Engineer: The target is a phage gp6-like head-tail connector protein: MDKEHIVNQVKLLIPNNNENPDYDKIIDFTVDKIMNDIANYCNIPIDELPNELSTVVVNMTVQAIKVNGFLDGESATNIQSLNEGDTSVTFKPMSDIYLALQGLNPITDNYTNILNNFRRLPE

The starting design is a 64-residue minibinder: SEKIAMFKELLEEIENLLRLIIKMYKKAEGDEEKREQIRRMIISTMLFYIEVAEELEKEEKKEQ

Structure prediction before any mutation:
């Protein structure tokens, strides 16, 4: 499975419109989390994951980012900023993103059946 | 453009995933619980396909 190809497709679907300074890290870590969870479920070394699952990883990554708002920013305005027409944007700290990824369970009933096709039995 | 080519490649990859899922559906004859789960997976994948197709259409309009 080609991680760079997956990352490029995720970036195609979720561009950095908000100019989040952690954009590359958030996408990279979310793809890593999804790939590791699938590898553990299938009992397959991560470097041996079948290419047929590549678009499953893309879809799961995009959904995880959007549903959890990992790239979302919050605008903050003060009296001086209003007078100058400026708006500041505050993003989630990476520590919150890491914690959310640790608790994420991305493998749901929707994709379990396809993952079972590739699942290897323990020796 | 490069973005348009990338969107078209992704759509083709989703089509290949759908073909695999449909083969799984056909093989699950007689197992209605599994077929129901696979039908939900087909719908999910089709929604993803439509989302990507809409992004391609937006990108194509930018180049006109």
């Amino acid at each position: 499975m080609d991680k760079e190809h997956i990352v490029n497709q995720v970036k195609l679907l979720i561009p950095n419109n908000n100019e989040n300074p952690d954009y590359d890290k958030i996408i990279d870590f979310t793809v890593d989390k999804i790939m590791n969870d699938i590898a553990n479920y299938c009992n397959i070394p991560i470097d041996e994951l079948p290419n047929e699952l590549s678009t499953v990883v893309v879809n799961m990554t995009v959904q995880a980012i959007k549903v959890n708002g990992f790239l979302d920013g919050e605008s903050a305005t003060n009296i001086q900023s209003l007078n100058e027409g400026d708006t500041s944007v505050t993003f989630k700290p990476m520590s919150d993103i890491y914690l959310a990824l640790q608790g994420l369970n991305p493998i749901t009933d929707n994709y379990t059946n396809i993952l079972n096709n590739f699942r290897r039995l323990p020796e | 453009s490069e973005k348009i080519a990338m969107f078209k490649e992704l759509l083709e990859e989703i089509e290949n995933l759908l073909r695999l899922i449909i083969k799984m559906y056909k093989k699950a004859e007689g197992d209605e619980e599994k077929r129901e789960q696979i039908r939900r997976m087909i719908i999910s994948t089709m929604l993803f396909y439509i989302e990507v197709a809409e992004e391609l259409e937006k990108e194509e309009k930018k180049e006109q």

How does it sit?

Analyst: Two binder helices lie against a mostly helical surface. Helix 1 runs from target L12 and L13, past V56, to I114 and F118. Helix 2 reaches target N59, K66 and the loop around N110. All structures and outcomes here come from computation, not experimental measurement.

Engineer: Taking this design as the parent sequence, what do the binder mutations K3G and F7N do?

Analyst: They bring a large predicted loss. Both helix 1 residues originally rest against target L12, and the variant has no reliable placement. Glycine and asparagine probably cover that leucine poorly, and both tend to weaken helices.

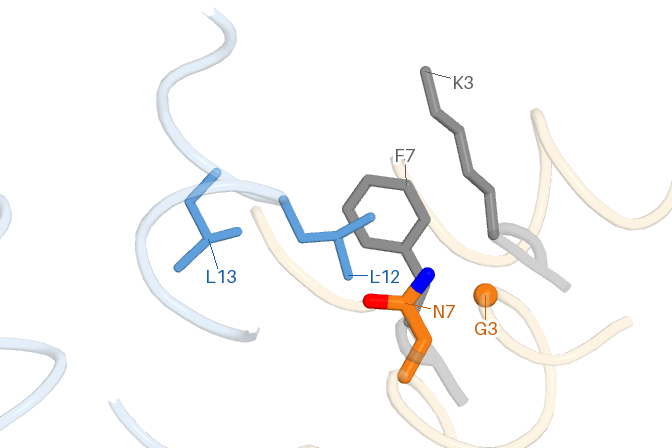
F7N and K3G near target L12 and L13, with old side chains gray, new ones orange and target residues blue. Each close-up shows one of several predicted models, with close polar atoms joined by dashes; the description keeps to bonds found in a majority of the models.

Engineer: What about L20K with E51K?

Analyst: That pair underperforms badly in silico. Binder L20 sits against target I114 and F118, whereas lysine only grazes target E52. On helix 2, binder E51's salt bridge to target K66 gives way to two neighboring positive charges. Either change could be costly.

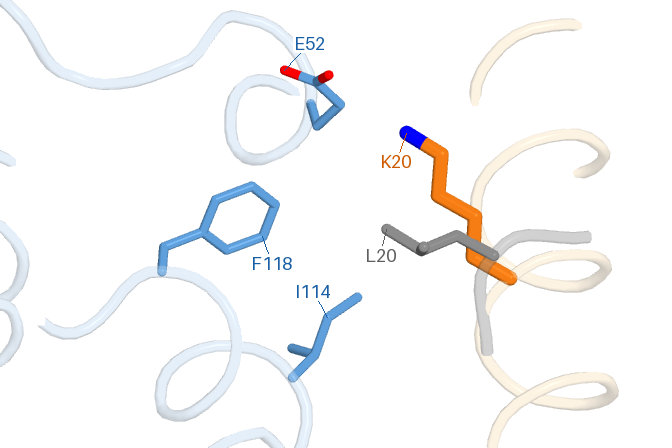
L20K with target E52, I114 and F118.

Engineer: And E9Q with Q37K?

Analyst: The variant is inferior by the score. Binder position 9 skims target H5 either way. Q37, on helix 2, hydrogen-bonds to target N113, which lysine hardly reaches. That is the visible difference, though its share of the loss is unclear.

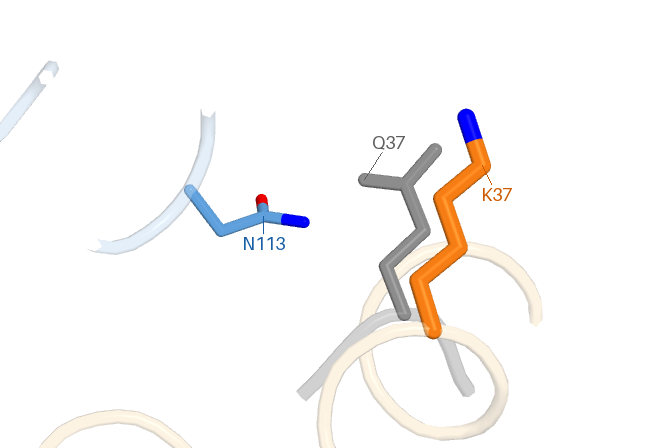
Q37K beside target N113.

Engineer: How do L17M and F48V fare?

Analyst: They are predicted to be very harmful. In the parent sequence, L17 meets target V56, and F48 on helix 2 spans target L13 and N59. The variant's pose is uncertain, but valine may be too short to replace the ring.

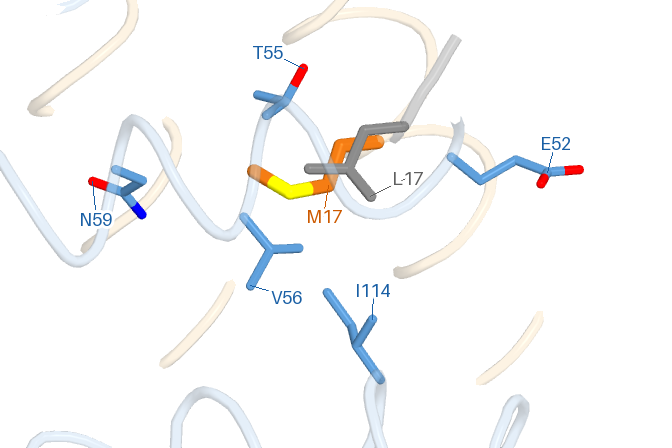
L17M amid target E52, T55, V56, N59 and I114.

Engineer: What happens with E13M and I38L?

Analyst: There is a large predicted loss. Binder position 38 touches target N113 before and after. Binder E13 hydrogen-bonds to target H5 and Q9, while methionine merely lies against target Q9 and S54. This polar patch seems to favor a hydrogen-bonding partner.

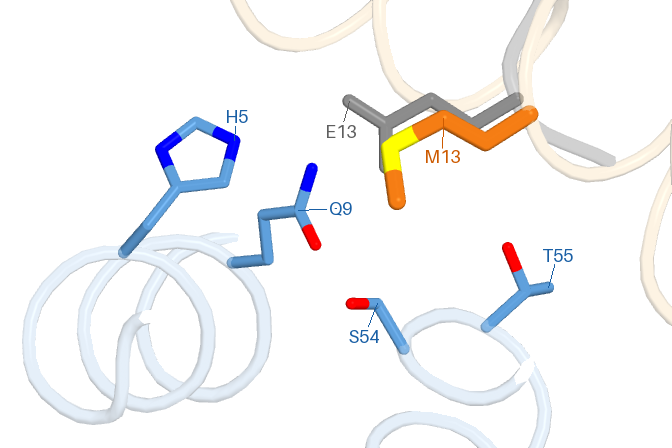
E13M with target H5, Q9, S54 and T55.

Engineer: Suppose the trial is K3M with F48H?

Analyst: It is far inferior by the score. Binder K3 starts against target L12 and F48 against target L13 and N59, but the variant cannot be placed with confidence. Histidine keeps a ring, though a smaller, more polar one that may suit leucine less.

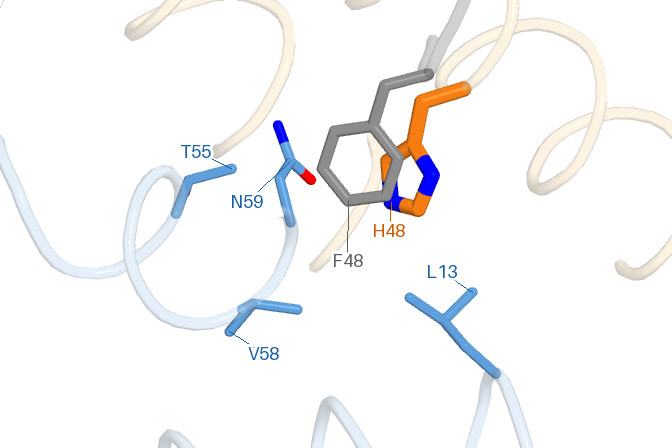
F48H near target L13, T55, V58 and N59.

Engineer: And F48H alongside L20A?

Analyst: This also underperforms heavily in silico, with no dependable pose. Besides the changed ring, alanine presumably falls short of target I114 and F118, which leucine covers. The two effects cannot be separated.

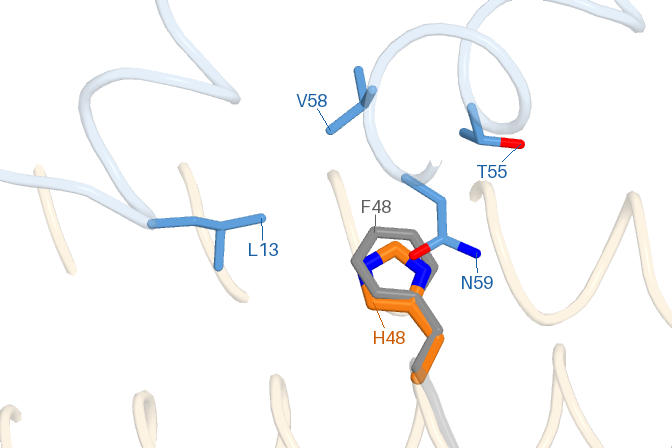
F48H laid onto the parent sequence's pose, with target L13, T55, V58 and N59.

Engineer: What does E13M do with R40L?

Analyst: The combination is predicted to be very harmful. Methionine only brushes the target H5 and Q9 patch where glutamate forms hydrogen bonds, and binder position 40 loses its faint touch on target N110. Binder L17 gains target I114 and F48 gains target T55, while K34 leaves target N113.

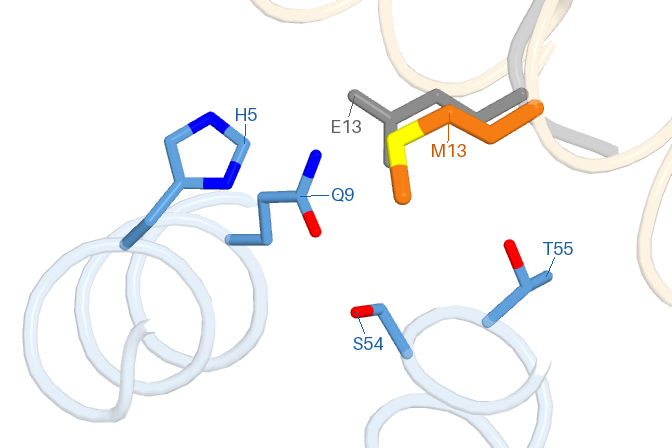
E13M among target H5, Q9, S54 and T55.

Engineer: How about F7I and E9L?

Analyst: They give a large predicted loss. Isoleucine scarcely reaches target L12, which the phenylalanine covers, and binder M6 loses target N8. Position 9 stays marginal to target H5. Hydrophobicity alone seems insufficient at position 7, where shape may matter too.

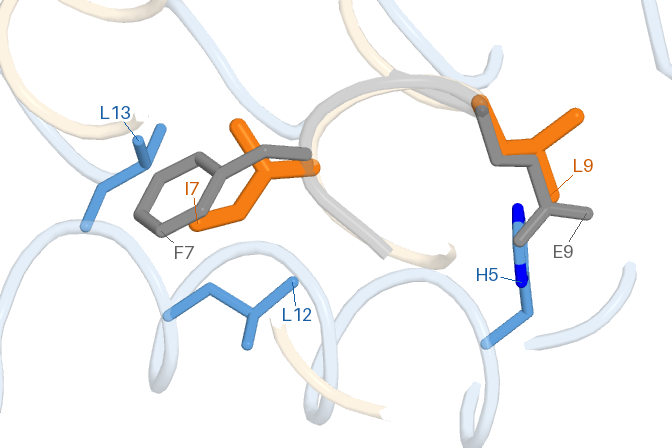
F7I and E9L with target H5, L12 and L13.

Engineer: And E9D together with E13M?

Analyst: The result is much inferior by the score. The shorter aspartate loses touch with target H5, and methionine meets target Q9 without glutamate's hydrogen bonds. Binder K3 leaves target L12, though L17 gains target I114. E13M has now fared poorly with different partners, which points to it without isolating it.

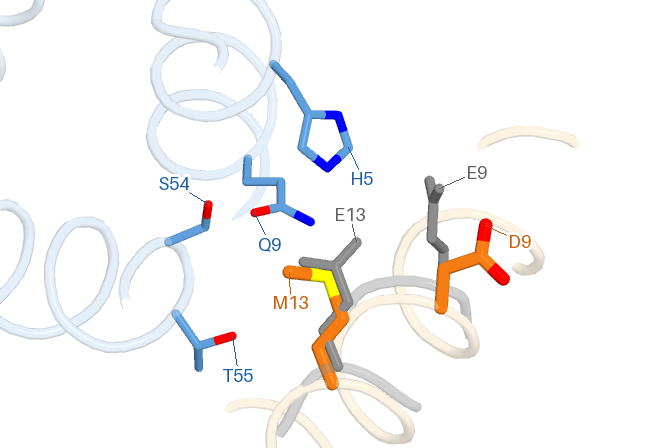
E13M and E9D near target H5, Q9, S54 and T55.

Engineer: What comes of K3E with F48R?

Analyst: They underperform sharply in silico. Glutamate at position 3 loses target L12. Arginine hydrogen-bonds to target N59 and touches V62, but gives up target L13 and brings positive charge near target K66. The new bond apparently cannot offset those costs.

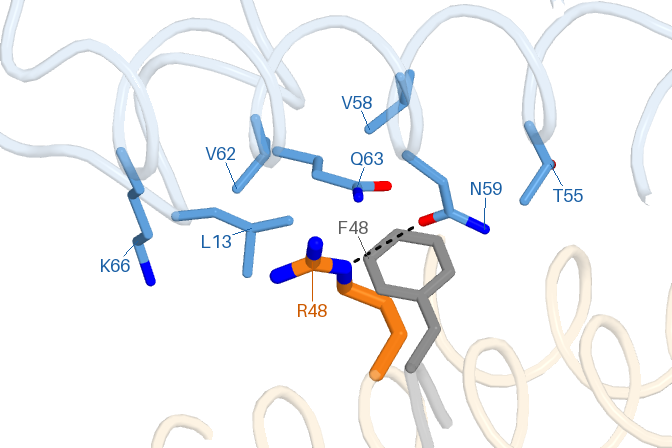
F48R with target L13, N59, V62 and K66.

Engineer: What about Q37E and L56K?

Analyst: These are predicted to be very harmful. Binder Q37 hydrogen-bonds to target N113, L56 has no stable target contact, and the variant's placement is unreliable. The contacts don't explain a drop this large.

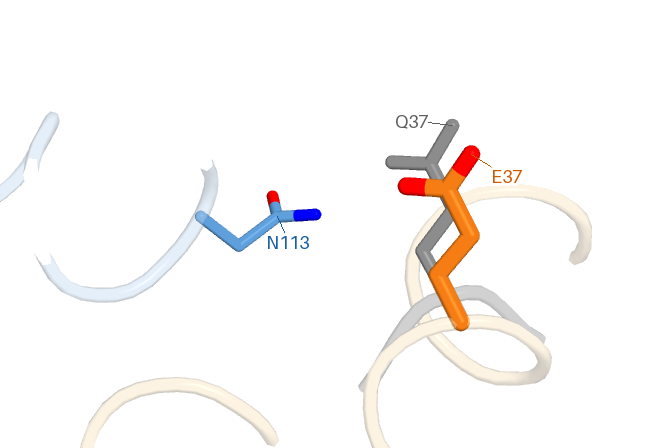
Q37E laid onto the parent sequence's pose, beside target N113.

Engineer: How does helix 1 take I14F and L20F?

Analyst: With a large predicted loss. F14 makes fuller contact with target T55, F20 retains target I114 and F118, and binder F48 gains target V62. However, binder M6 loses target N8 and V52 loses target L13. The bulkier rings may shift how the helices sit.

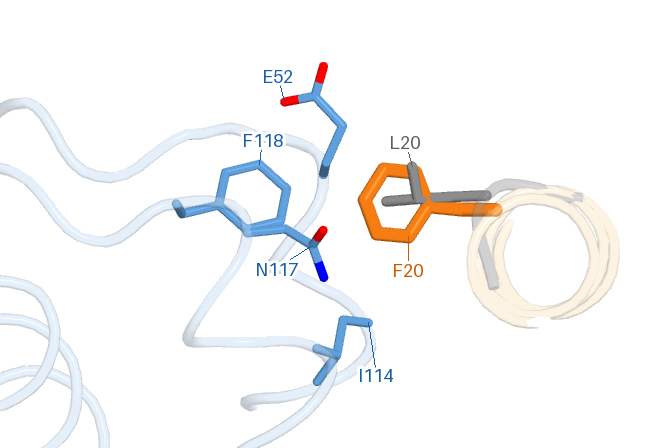
L20F with target E52, I114, N117 and F118.

Engineer: And E9D with F48M?

Analyst: That underperforms in silico. Aspartate loses the faint contact with target H5. Methionine lies along target T55, V58 and N59 but misses target L13, suggesting that a flexible hydrophobic chain only partly replaces the ring.

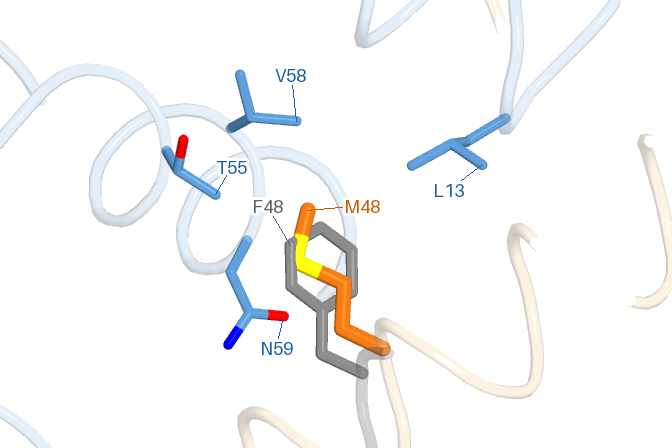
F48M near target L13, T55, V58 and N59.

Engineer: What do M24L and I43R do?

Analyst: They are predicted to be helpful, and the variant becomes the parent sequence. On helix 1, leucine keeps methionine's contacts with target I114 and N117 but drops N113. Position 43 has no lasting target contact either way. Leucine's lower flexibility or a more polar binder surface might help, but the contacts don't settle it.

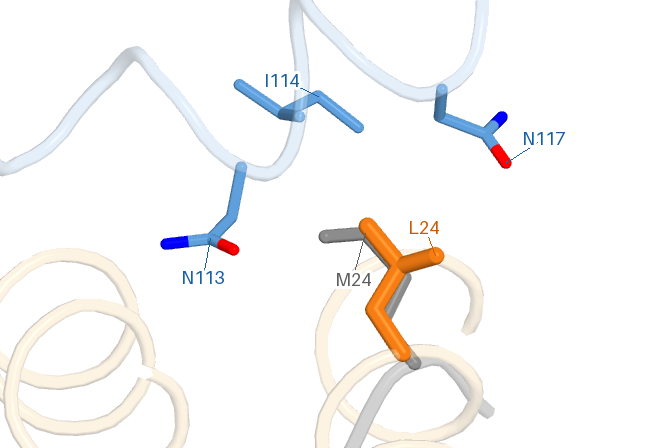
M24L with target N113, I114 and N117.

Engineer: On that background, what about S44N and F48L?

Analyst: The pair is far inferior by the score. Binder S44, which by now only grazes target N59, becomes an asparagine that also skims target N110 and Y111. Leucine keeps target N59 but loses L13. Binder T45 gains a hydrogen bond to target Y111 and M41 gains target N113, apparently without compensating.

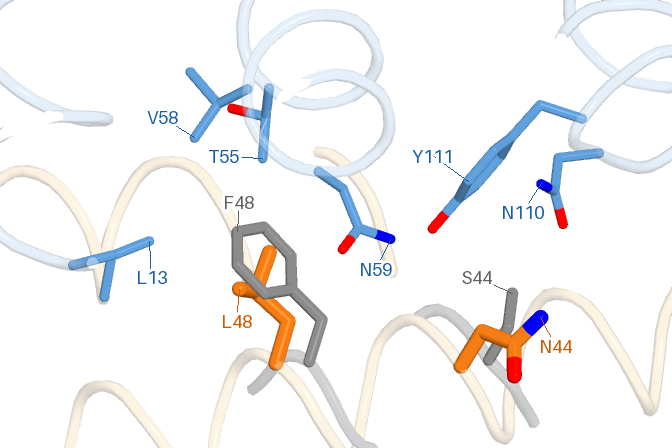
F48L and S44N with target L13, N59, N110 and Y111.

Engineer: And M6F with E51F?

Analyst: They bring a large predicted loss and no trustworthy pose. Binder M6 fits against target N8 and L12, where a rigid ring may not. Phenylalanine also cannot reproduce binder E51's salt bridge to target K66.

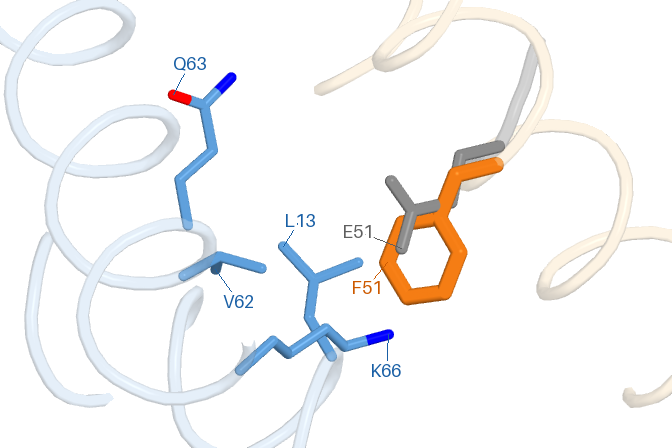
E51F near target L13, V62, Q63 and K66.

Engineer: How do F7Y and Q37L compare with the parent sequence?

Analyst: They underperform by a wide margin in silico. Tyrosine still covers target L12. Leucine trades the hydrogen bond to target N113 for contact with target D109, an awkward partner for a nonpolar side chain. Binder V52 also loses target L13, and the responsible mutation is unclear.

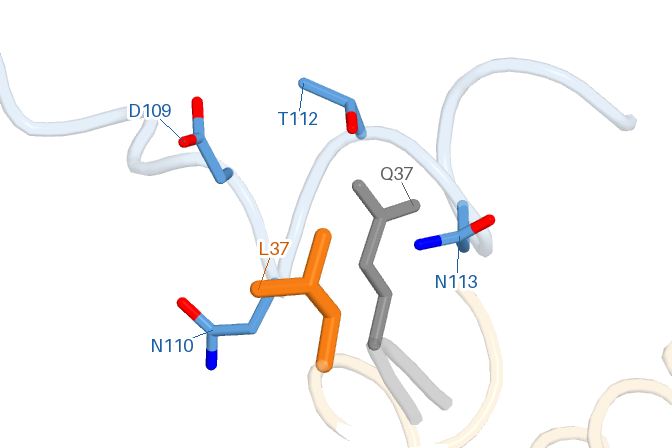
Q37L with target D109, N110, T112 and N113.

Engineer: What about M41D and S44A?

Analyst: This variant is superior by the score, and both mutations carry forward. Binder M41 lies against target N110, Y111 and I114. Aspartate instead hydrogen-bonds to the backbone of target Y111, T112, N113 and I114. A target helix begins there, so the carboxylate probably caps its free amide groups.

Where serine only grazes target N59, alanine nestles against target N110 and Y111. Binder T45 gains a hydrogen bond to target Y111, L20 reaches target E52, and F48 reaches target V58. Binder K34 and Q37 lose their links to target N113, so Q37's hydrogen bond appears dispensable here. Neither mutation is tested alone.

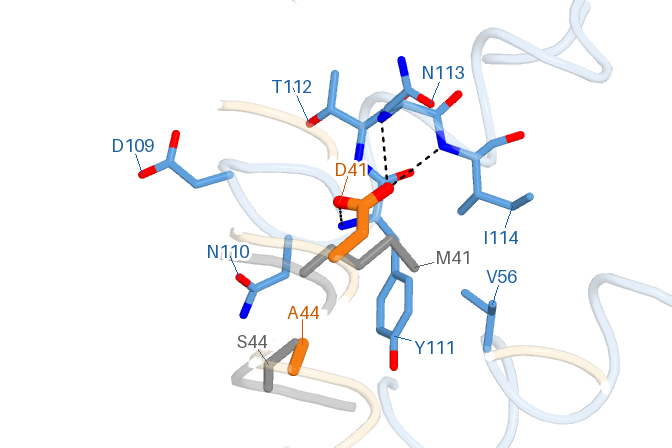
M41D and S44A with target N110, Y111, T112, N113 and I114.

Engineer: Which design is best overall?

Analyst: The one carrying M24L, M41D, I43R and S44A. It far outperforms the starting design in silico, and its predicted interface is confident: SEKIAMFKELLEEIENLLRLIIKLYKKAEGDEEKREQIRRDIRATMLFYIEVAEELEKEEKKEQ

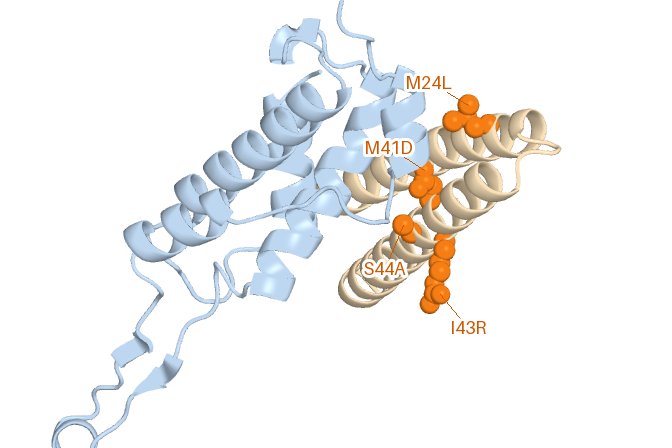
The final complex, with the target pale blue, the binder pale orange and side chains that differ from the start as orange spheres.

Engineer: So what does this target want from a binder?

Analyst: Mutations come in pairs, so individual preferences are inferences. On helix 1, the predictions favor K3, M6 and an aromatic F7 around target L12, with L10 against target L13. They favor glutamate at 13 for target H5 and Q9, and leucines at 17, 20 and 24 along target V56, I114, F118 and N117.

On helix 2, they favor aspartate at 41 facing the backbone of target Y111 through I114, a small alanine at 44, and T45 bonding to target Y111. F48 and V52 cover target L13, and an acidic residue at 51 pairs with target K66.

The predictions disfavor replacing F48, removing E13's hydrogen bonding, putting positive charge near target K66, and shrinking, charging or enlarging L20. Added contacts seem worth little when they displace those already holding the helices in place.